# A helical minibinder against PTS sugar transporter subunit IIB

The binder covered a patch of PTS sugar transporter subunit IIB formed by two helices and their adjoining loops. One helix exposed a row of aliphatic side chains, the other included a glycine, and charged residues lay around the edges. All structures and binding outcomes described here were computed, not measured.

Target sequence: MPVVLVRIDDRLVHGQVVESWIPFVEAEWVLVVSDAVASDPTQRILMRLALPENVGLEVLSVEQAGPRVTELDRAPERVLILAPSPREVLALLRAGAGFQAVNVGGVYYSVGQVHLGKLVYLAAEDQAALQGIADLGITIEGQRVPSEKKINLAEFVVQLQG

Starting binder sequence: SLRELGRRLRDDPRLRRRLRRLFRRILGEFLDDVDEAFEDFVAILRIIDERREDRIPDDERFARLAREIDPRHLRDFVRRLRREQEEEREEAAR

Co-folded model of the target and the binder:
């Protein structure tokens, strides 16, 4: 049972996720992968309050999330994974996660949309992570909300190589 | 822990300001009156701090109750927690 969406969004749980993405993909479970949030009970509580009652929330460090994603792939619940940057997503892929596409929102979408060849303005670690994701053959799509056309960001990552 | 957070809020105005910013950032767009909701959230944390530690583990108890909270109606959750607290006091007095 699937991970139905993997989304990079520096704001994590916010209006676009709660009101658009969760109902669109019919997510039953949200997994937030972030060392910072996993170690902060206050953020976890506030995110719980922001999510619909019928949607589960789990917050894990990057290290804990790898094995957990494998378990969730076999579970019946539809899972939305949220990560604050591409680095967490690359770590999940390296740990064996089976998803084939990454949806990009937040600041990573804004930078990509305004300056379609300017991913170079991201921190070096984020650029390297996006390159690593693309090198694994994973689709990288920018999209603010589900009704919006997808922007293929993988082409810009390939251009950085060249 | 949530109990420690509730305790610290009494004595640390910097913590209160930081908590308000975080609350507004995560929940503000969903609420009509963010300041009123924040005060109710602080009340919840204080009630958690007042309860006996040996009754329910802080994180497990909050996780159960938080799934039932509508952030637009935190006042009702405050009332529920106060009712539970009173029942606990009555049980202990027997």
């Amino acid at each position: 049972m699937p991970v139905v969406l993997v989304r990079i969004d520096d704001r994590l749980v916010h209006g676009q996720v709660v009101e658009s993405w969760i109902p669109f993909v019919e997510a039953e479970w949200v997994l937030v992968v972030s060392d910072a949030v996993a170690s902060d009970p206050t953020q976890r509580i506030l995110m719980r309050l922001a999510l619909p009652e019928n949607v589960g929330l789990e917050v894990l460090s990057v290290e804990q999330a790898g094995p957990r994603v494998t378990e969730l792939d076999r579970a019946p619940e539809r899972v939305l994974i949220l990560a604050p940057s591409p680095r967490e997503v690359l770590a999940l892929l390296r740990a064996g996660a089976g998803f084939q596409a990454v949806n990009v929102g937040g600041v990573y979408y804004s930078v990509g949309q305004v300056h379609l060849g300017k991913l170079v303005y991201l921190a070096a670690e984020d650029q390297a992570a996006l390159q690593g994701i693309a090198d694994l053959g994973i689709t990288i799509e920018g999209q603010r909300v589900p009704s919006e056309k997808k922007i293929n960001l993988a082409e810009f990552v390939v251009q950085l190589q060249g | 822990s949530l109990r420690e957070l509730g305790r610290r809020l009494r004595d640390d105005p910097r913590l209160r300001r930081r908590l308000r910013r975080l609350f507004r950032r995560i929940l503000g767009e969903f609420l009509d009156d963010v300041d009123e909701a924040f005060e109710d959230f602080v009340a919840i944390l204080r009630i958690i701090d007042e309860r006996r530690e040996d009754r329910i583990p802080d994180d497990e108890r909050f996780a159960r109750l938080a799934r039932e909270i509508d952030p637009r109606h935190l006042r009702d959750f405050v009332r529920r927690l106060r009712r539970e607290q009173e029942e606990e006091r009555e049980e202990a007095a027997r």

In the starting model, the 94-residue binder laid its second helix across target Thr42, Gln43, Leu46, Met47, Leu49 and Ala50, and reached toward target Arg11, His14, Gly15 and Val18. Each mutant was made from, and compared with, the best design so far, called the reference. Mutations always refer to binder residues.

1. Leucine in place of Phe41 was predicted to weaken binding greatly. The phenylalanine, in helix 3, had rested against target Ile45, Leu46 and Leu49, and without it no reliable complex emerged. Leucine is also hydrophobic, so the ring's reach or broad face probably mattered.

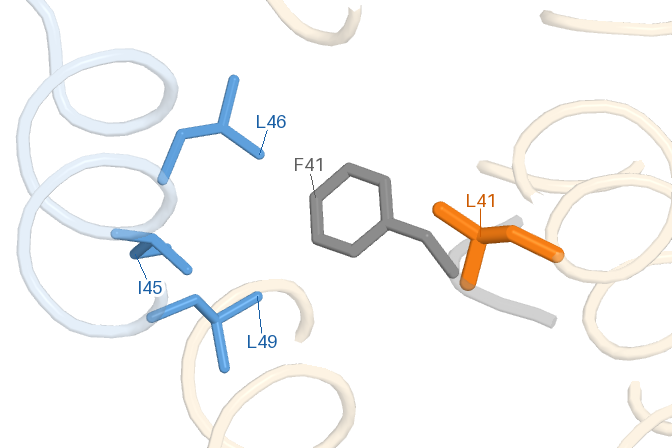
Leucine in place of Phe41 near target Ile45, Leu46 and Leu49, with the old side chain gray, the new one orange and target residues blue. These views use one predicted model apiece and draw its polar contacts as dashes; the text goes by what most predictions agree on, which may be fewer bonds.

2. Aspartate in place of Pro71 was strongly disfavored by the calculation. This proline in helix 5 had only grazed target Leu49, yet the mutant could not be placed with confidence. So small a contact did not explain the loss; proline may have helped shape the binder's backbone.

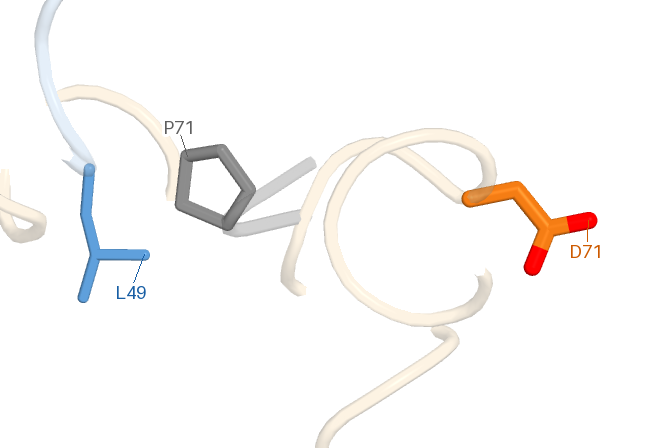
Aspartate in place of Pro71 near target Leu49, with the two designs superimposed.

3. Leucine in place of Phe30, with tryptophan in place of Asp59, was predicted to bind better, and this mutant became the reference. In helix 2, Leu30 kept the contacts with target Gly15, Val18 and Ala50 and exchanged His14 for Glu19. In helix 4, Asp59 had brushed target Arg44, whereas Trp59 found no lasting partner. Binder Arg18 gained a salt bridge to target Asp40, and the backbone of binder Arg25 a hydrogen bond to target Arg11. This comparison alone could not separate the two mutations.

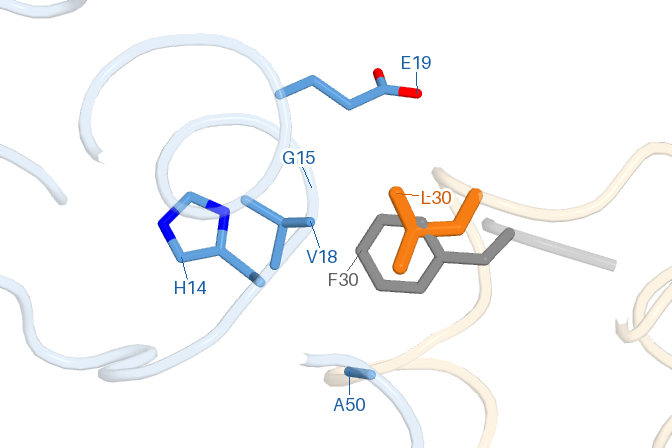
Leucine in place of Phe30 among target His14, Gly15, Val18, Glu19 and Ala50.

4. Phenylalanine in place of Leu30, with Trp59 retained, ranked far worse. The ring touched target His14 again but lost Ala50, and the hydrogen bond from binder Arg25 to target Arg11 disappeared. This isolated a preference for leucine, whose smaller side chain probably let helix 2 settle better between the two target helices.

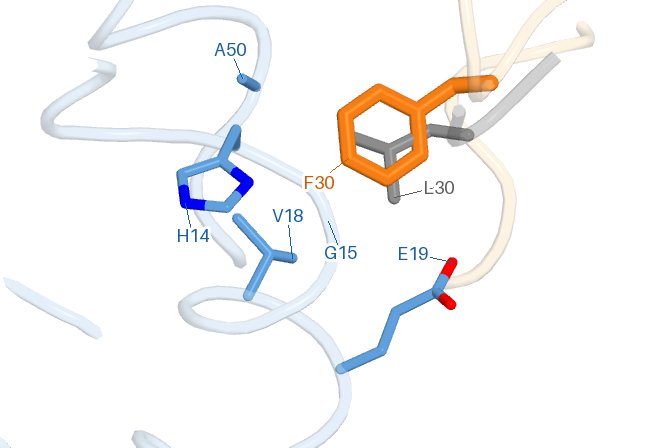
Phenylalanine in place of Leu30 among target His14, Gly15, Val18, Glu19 and Ala50.

5. Phenylalanine in place of Leu22 and methionine in place of Glu29, both in helix 2, were together expected to hurt considerably. Position 22 still lay against target Gln43. Glu29 had formed a salt bridge with target Arg11 and hydrogen bonds to His14 and the Gly15 backbone, but methionine merely rested on Gly15. Binder Arg25 also let go of Arg11. The missing polar bonds were the likelier cause, although Phe22 may have contributed.

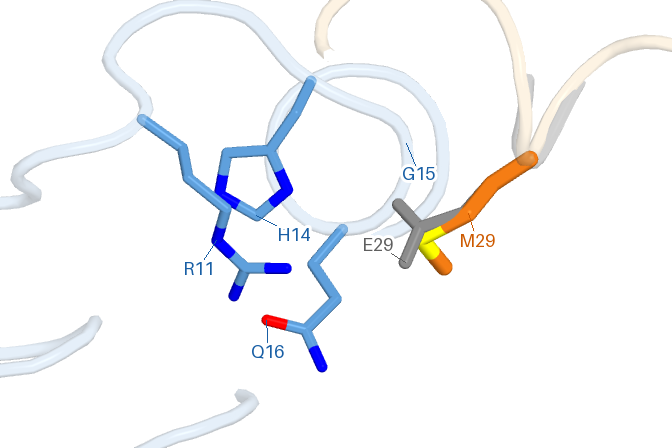
Methionine in place of Glu29 near target Arg11, His14, Gly15 and Gln16.

6. Glutamine in place of Glu84 left predicted binding about the same, and the reference was kept. Neither side chain at this helix 5 position made a persistent target contact, which was consistent with its charge mattering little in this pose.

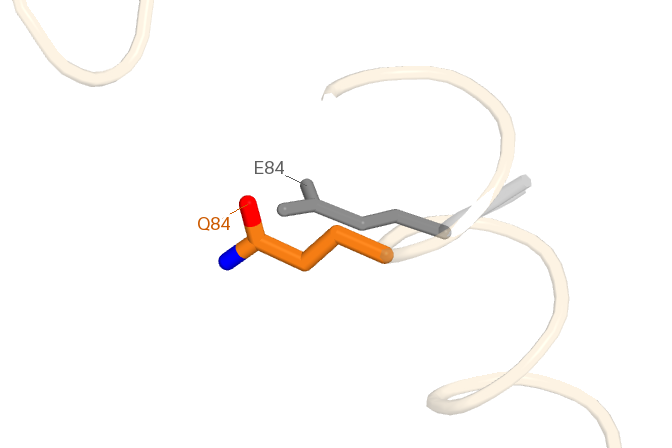
Glutamine in place of Glu84, with no target residue close enough to be drawn.

7. Lysine in place of Gly6, with phenylalanine in place of Leu27, was predicted to weaken binding. Position 6, in helix 1, stayed clear of the target. In helix 2, Phe27 added target Leu46 to the existing contacts with Leu49 and Ala50. Elsewhere, binder Leu2 lost target Ile45, binder Ile26 lost target Met47, and the salt bridge to target Asp40 broke. The larger ring may have displaced its neighbors, but an effect of Lys6 could not be excluded.

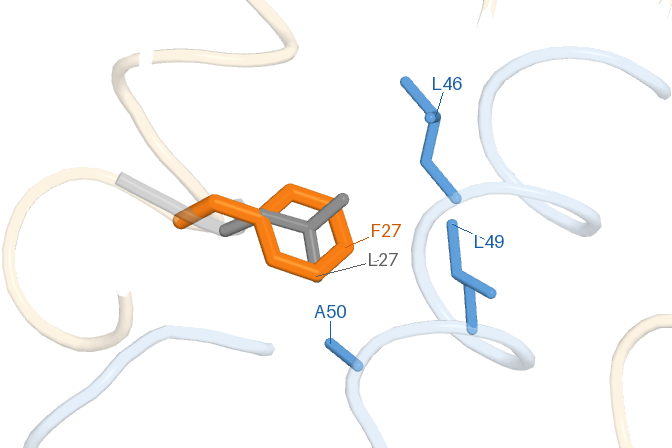
Phenylalanine in place of Leu27 beside target Leu46, Leu49 and Ala50.

8. Alanine in place of Phe41 ranked much worse. In the reference the ring covered target Leu46 and Leu49, and cutting it back to a methyl group left no dependable pose. Together with the leucine mutant, this suggested that the site needed a large hydrophobic side chain.

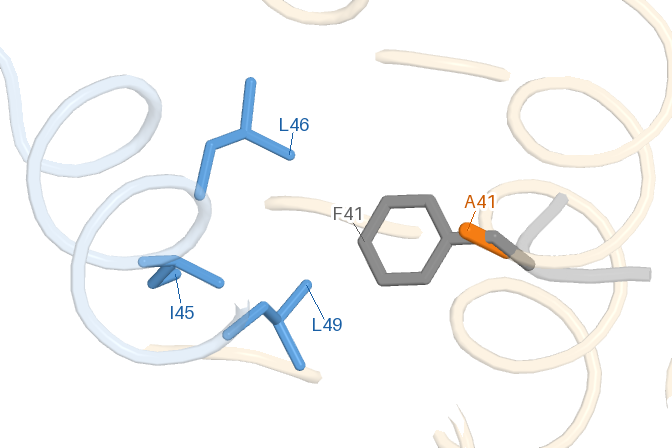
Alanine in place of Phe41 near target Ile45, Leu46 and Leu49.

9. Methionine in place of Leu2, with glutamine in place of Glu29, was predicted to bind worse. Met2 preserved the contact between helix 1 and target Ile45. Gln29 only skimmed target Arg11, His14, Gly15 and Gln16, making none of the glutamate's polar bonds, and binder Arg25 again lost Arg11. Glutamine has nearly the shape of glutamate, so the pattern pointed to a need for negative charge, though the two mutations were not separated.

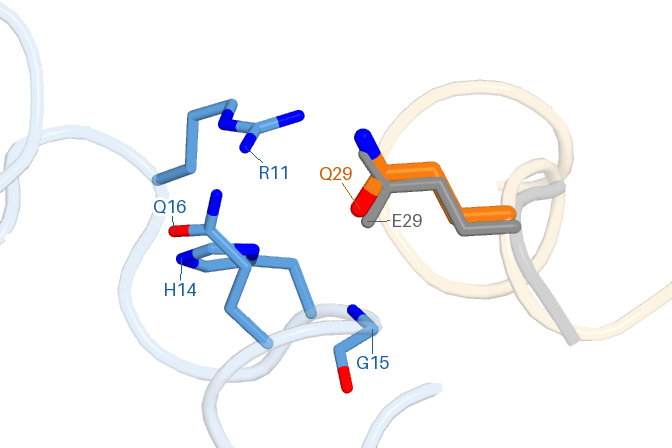
Glutamine in place of Glu29 near target Arg11, His14, Gly15 and Gln16.

10. Isoleucine in place of Leu22 was disfavored by the calculation. It kept target Gln43 and added Leu46, so the contacts did not account for the result. Isoleucine branches closer to the backbone and may have suited helix 2 less well.

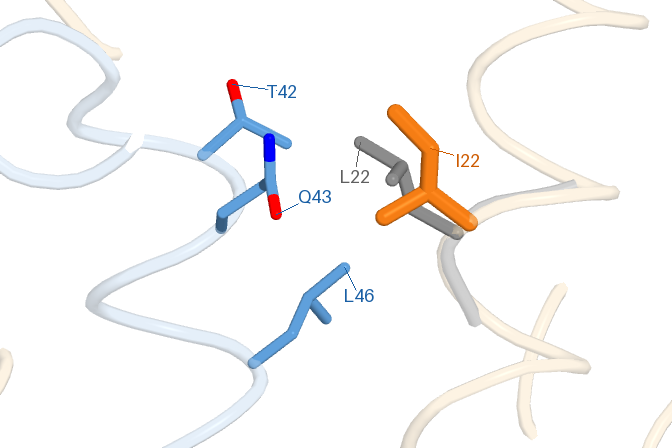
Isoleucine in place of Leu22 beside target Thr42, Gln43 and Leu46.

11. Tryptophan in place of Arg18 and isoleucine in place of Leu19 were jointly predicted to weaken binding severely. In helix 2, Arg18 had paired with target Asp40, while Leu19 had lightly touched target Thr42 and Leu46. The mutant yielded no trustworthy complex. Tryptophan could not supply the salt bridge, but its bulk or the altered branching at position 19 might also have been responsible.

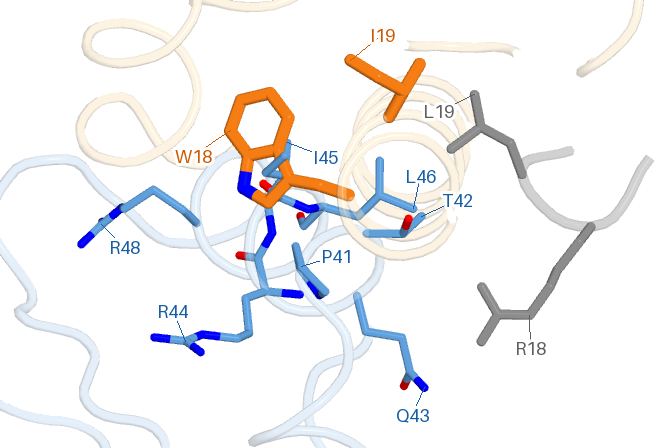
Tryptophan in place of Arg18 and isoleucine in place of Leu19 near target Thr42, Gln43, Ile45 and Leu46, with the two designs superimposed.

12. Lysine in place of Arg18, with glutamate in place of Ile26, was expected to hurt badly. The position of this mutant on the target was uncertain. Lysine retained the positive charge that had paired with target Asp40, whereas glutamate put a carboxylate where helix 2 had met target Leu46 and Met47. Burying a charge there was the more plausible penalty, although neither mutation was tested alone.

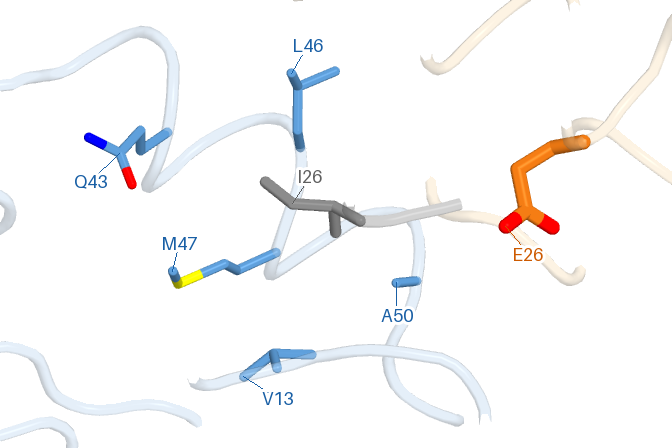
Glutamate in place of Ile26 near target Gln43, Leu46, Met47 and Ala50, with the two designs superimposed.

13. Glutamate in place of Arg61 was predicted to strengthen binding and was carried into the new reference. Neither residue at this helix 4 position held a target contact, so no direct interaction explained the gain. The charge reversal may have acted at a distance, given nearby target Arg44 and Arg48, or within the arginine-rich binder itself.

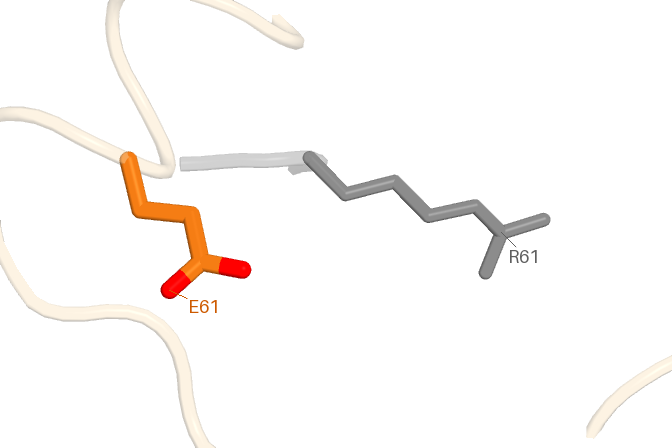
Glutamate in place of Arg61, with the two designs superimposed and no target residue close enough to be drawn.

14. Alanine in place of Leu2, with tyrosine in place of Asp76, ranked far worse. The faint contact of Leu2 with target Ile45 vanished, and position 76, in helix 5, engaged the target in neither form. Binder Arg67, Ile69 and Arg72 lost their contacts with target Glu53, Leu49 and Glu19, respectively. These scattered losses suggested an indirect effect, perhaps on packing among the binder's helices.

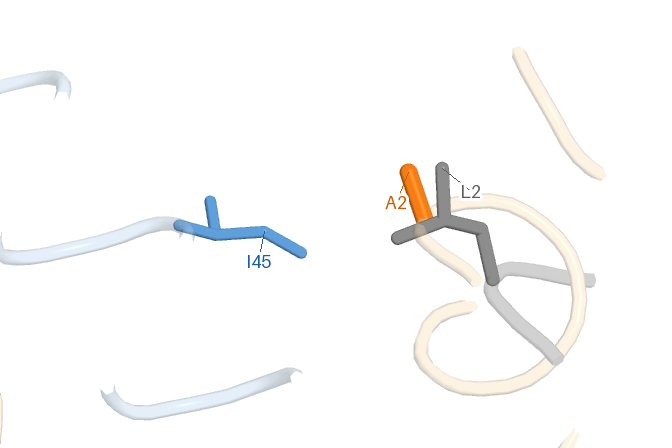
Alanine in place of Leu2 near target Ile45.

15. Phenylalanine in place of Leu30, now alongside Glu61, was again predicted to bind much worse. As before, the ring traded target Ala50 for His14, and binder Arg25 lost its hydrogen bond to target Arg11. The binder also shifted, and its Arg67 left target Arg48. The preference for leucine thus held in a second background.

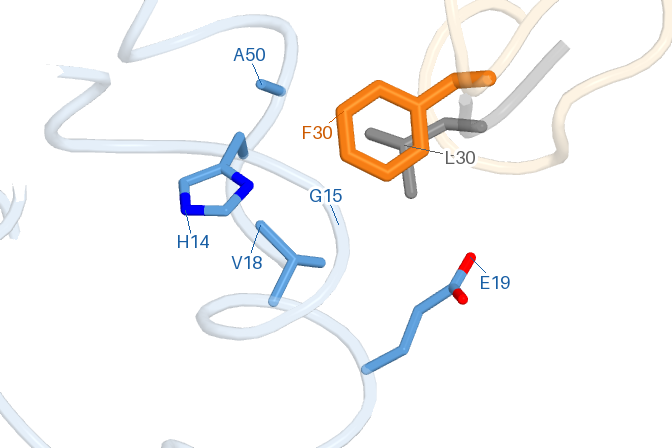
Phenylalanine in place of Leu30 among target His14, Gly15, Val18, Glu19 and Ala50.

16. Aspartate in place of Trp59, with tyrosine in place of Asp76, was favored by the calculation, and the mutant became the reference. Trp59 had by then come to lie on target Ile45, a contact the restored aspartate gave up. The binder changed position, and Tyr76 formed a hydrogen bond to the backbone of target Leu49. Binder Phe77 gained Leu49, and binder Leu19 and Leu22 gained target Leu46, while binder Phe41 lost Leu46 and Phe62 lost Ile45. Tyr76 had made no contact in mutant 14, so its role apparently depended on context, and neither mutation could be credited alone.

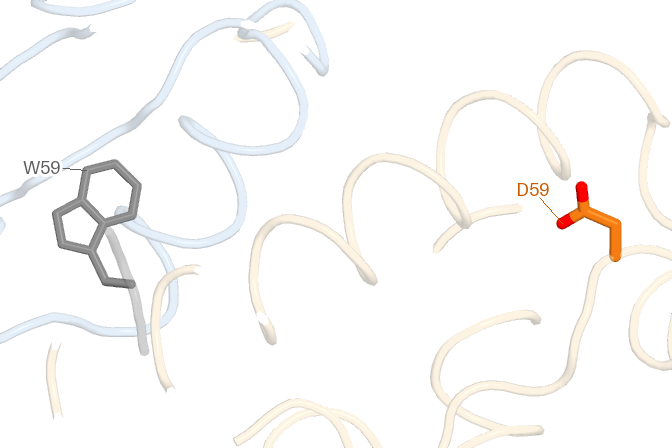
Aspartate in place of Trp59, with the two designs superimposed and no target residue close enough to be drawn.

17. Methionine in place of Glu29, with lysine in place of Phe77, was heavily disfavored by the calculation. No convincing pose remained. Glu29 had linked helix 2 to target Arg11 and the Gly15 backbone, and Phe77 had held helix 5 against target Leu49. One mutation removed a charge from a polar site and the other brought a charge to a hydrophobic one, so either could have been costly.

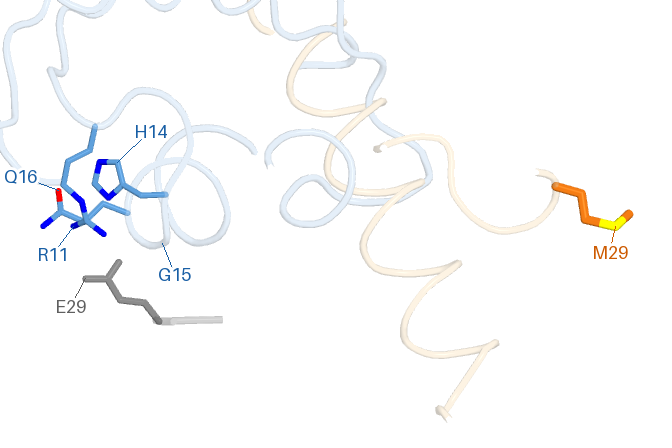
Methionine in place of Glu29 near target Arg11, His14, Gly15 and Gln16, with the two designs superimposed.

18. Valine in place of Arg80 and tryptophan in place of Glu87, both in helix 5, were together predicted to weaken binding. Arg80 had donated hydrogen bonds to the backbone of target Leu49 and Leu51, whereas valine only pressed against Arg48 and Leu49. Glu87 had formed salt bridges with target Arg44 and Arg48 and a hydrogen bond to the Leu57 backbone, whereas tryptophan simply lay on Arg44. The salt bridges from binder Glu91 to target Arg44 and from binder Arg94 to target Glu58 also disappeared. Nonpolar contact seemed a poor substitute along this charged edge.

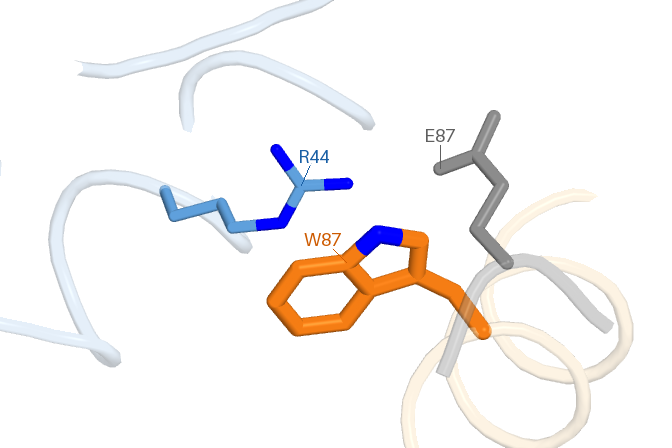
Tryptophan in place of Glu87 beside target Arg44, with the two designs superimposed.

Mutant 16 was the best design overall. It ranked far better than the start and had a confidently predicted interface, with three net mutations: leucine in place of Phe30, glutamate in place of Arg61 and tyrosine in place of Asp76.

Final binder sequence: SLRELGRRLRDDPRLRRRLRRLFRRILGELLDDVDEAFEDFVAILRIIDERREDRIPDDEEFARLAREIDPRHLRYFVRRLRREQEEEREEAAR

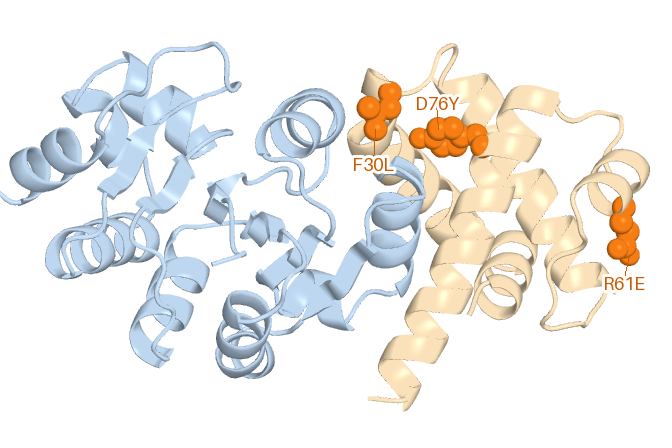
The final complex, with the target pale blue, the binder pale orange and side chains that differ from the start shown as orange spheres.

The predictions favored a hydrophobic center bordered by matched polar groups. Target Leu46, Met47, Leu49 and Ala50 were covered by binder Leu19, Leu22, Phe23, Ile26, Leu27, Phe41, Phe77 and Leu81. Size and shape mattered individually: the calculation preferred phenylalanine to smaller residues at 41, leucine to isoleucine at 22, and leucine to phenylalanine at 30, opposite target Gly15 and Val18.

At the border, the favored design paired binder Glu29 with target Arg11, binder Arg18 with target Asp40, and binder Glu84, Glu87 and Glu91 with target Arg44, with Glu87 also reaching Arg48. Glu84 had been free of the target when it was mutated, so its tolerance of glutamine might not carry over. Binder Tyr76 and Arg80 offered hydrogen bonds to the target backbone at Leu49. Pro71 and Glu61 were also preferred, for reasons the contacts left open.

The predictions argued against shrinking Phe41 or enlarging Leu30. On the weaker evidence of double mutants, they also argued against neutralizing Glu29, putting charges at 26 or 77, and replacing the polar border with hydrophobic side chains.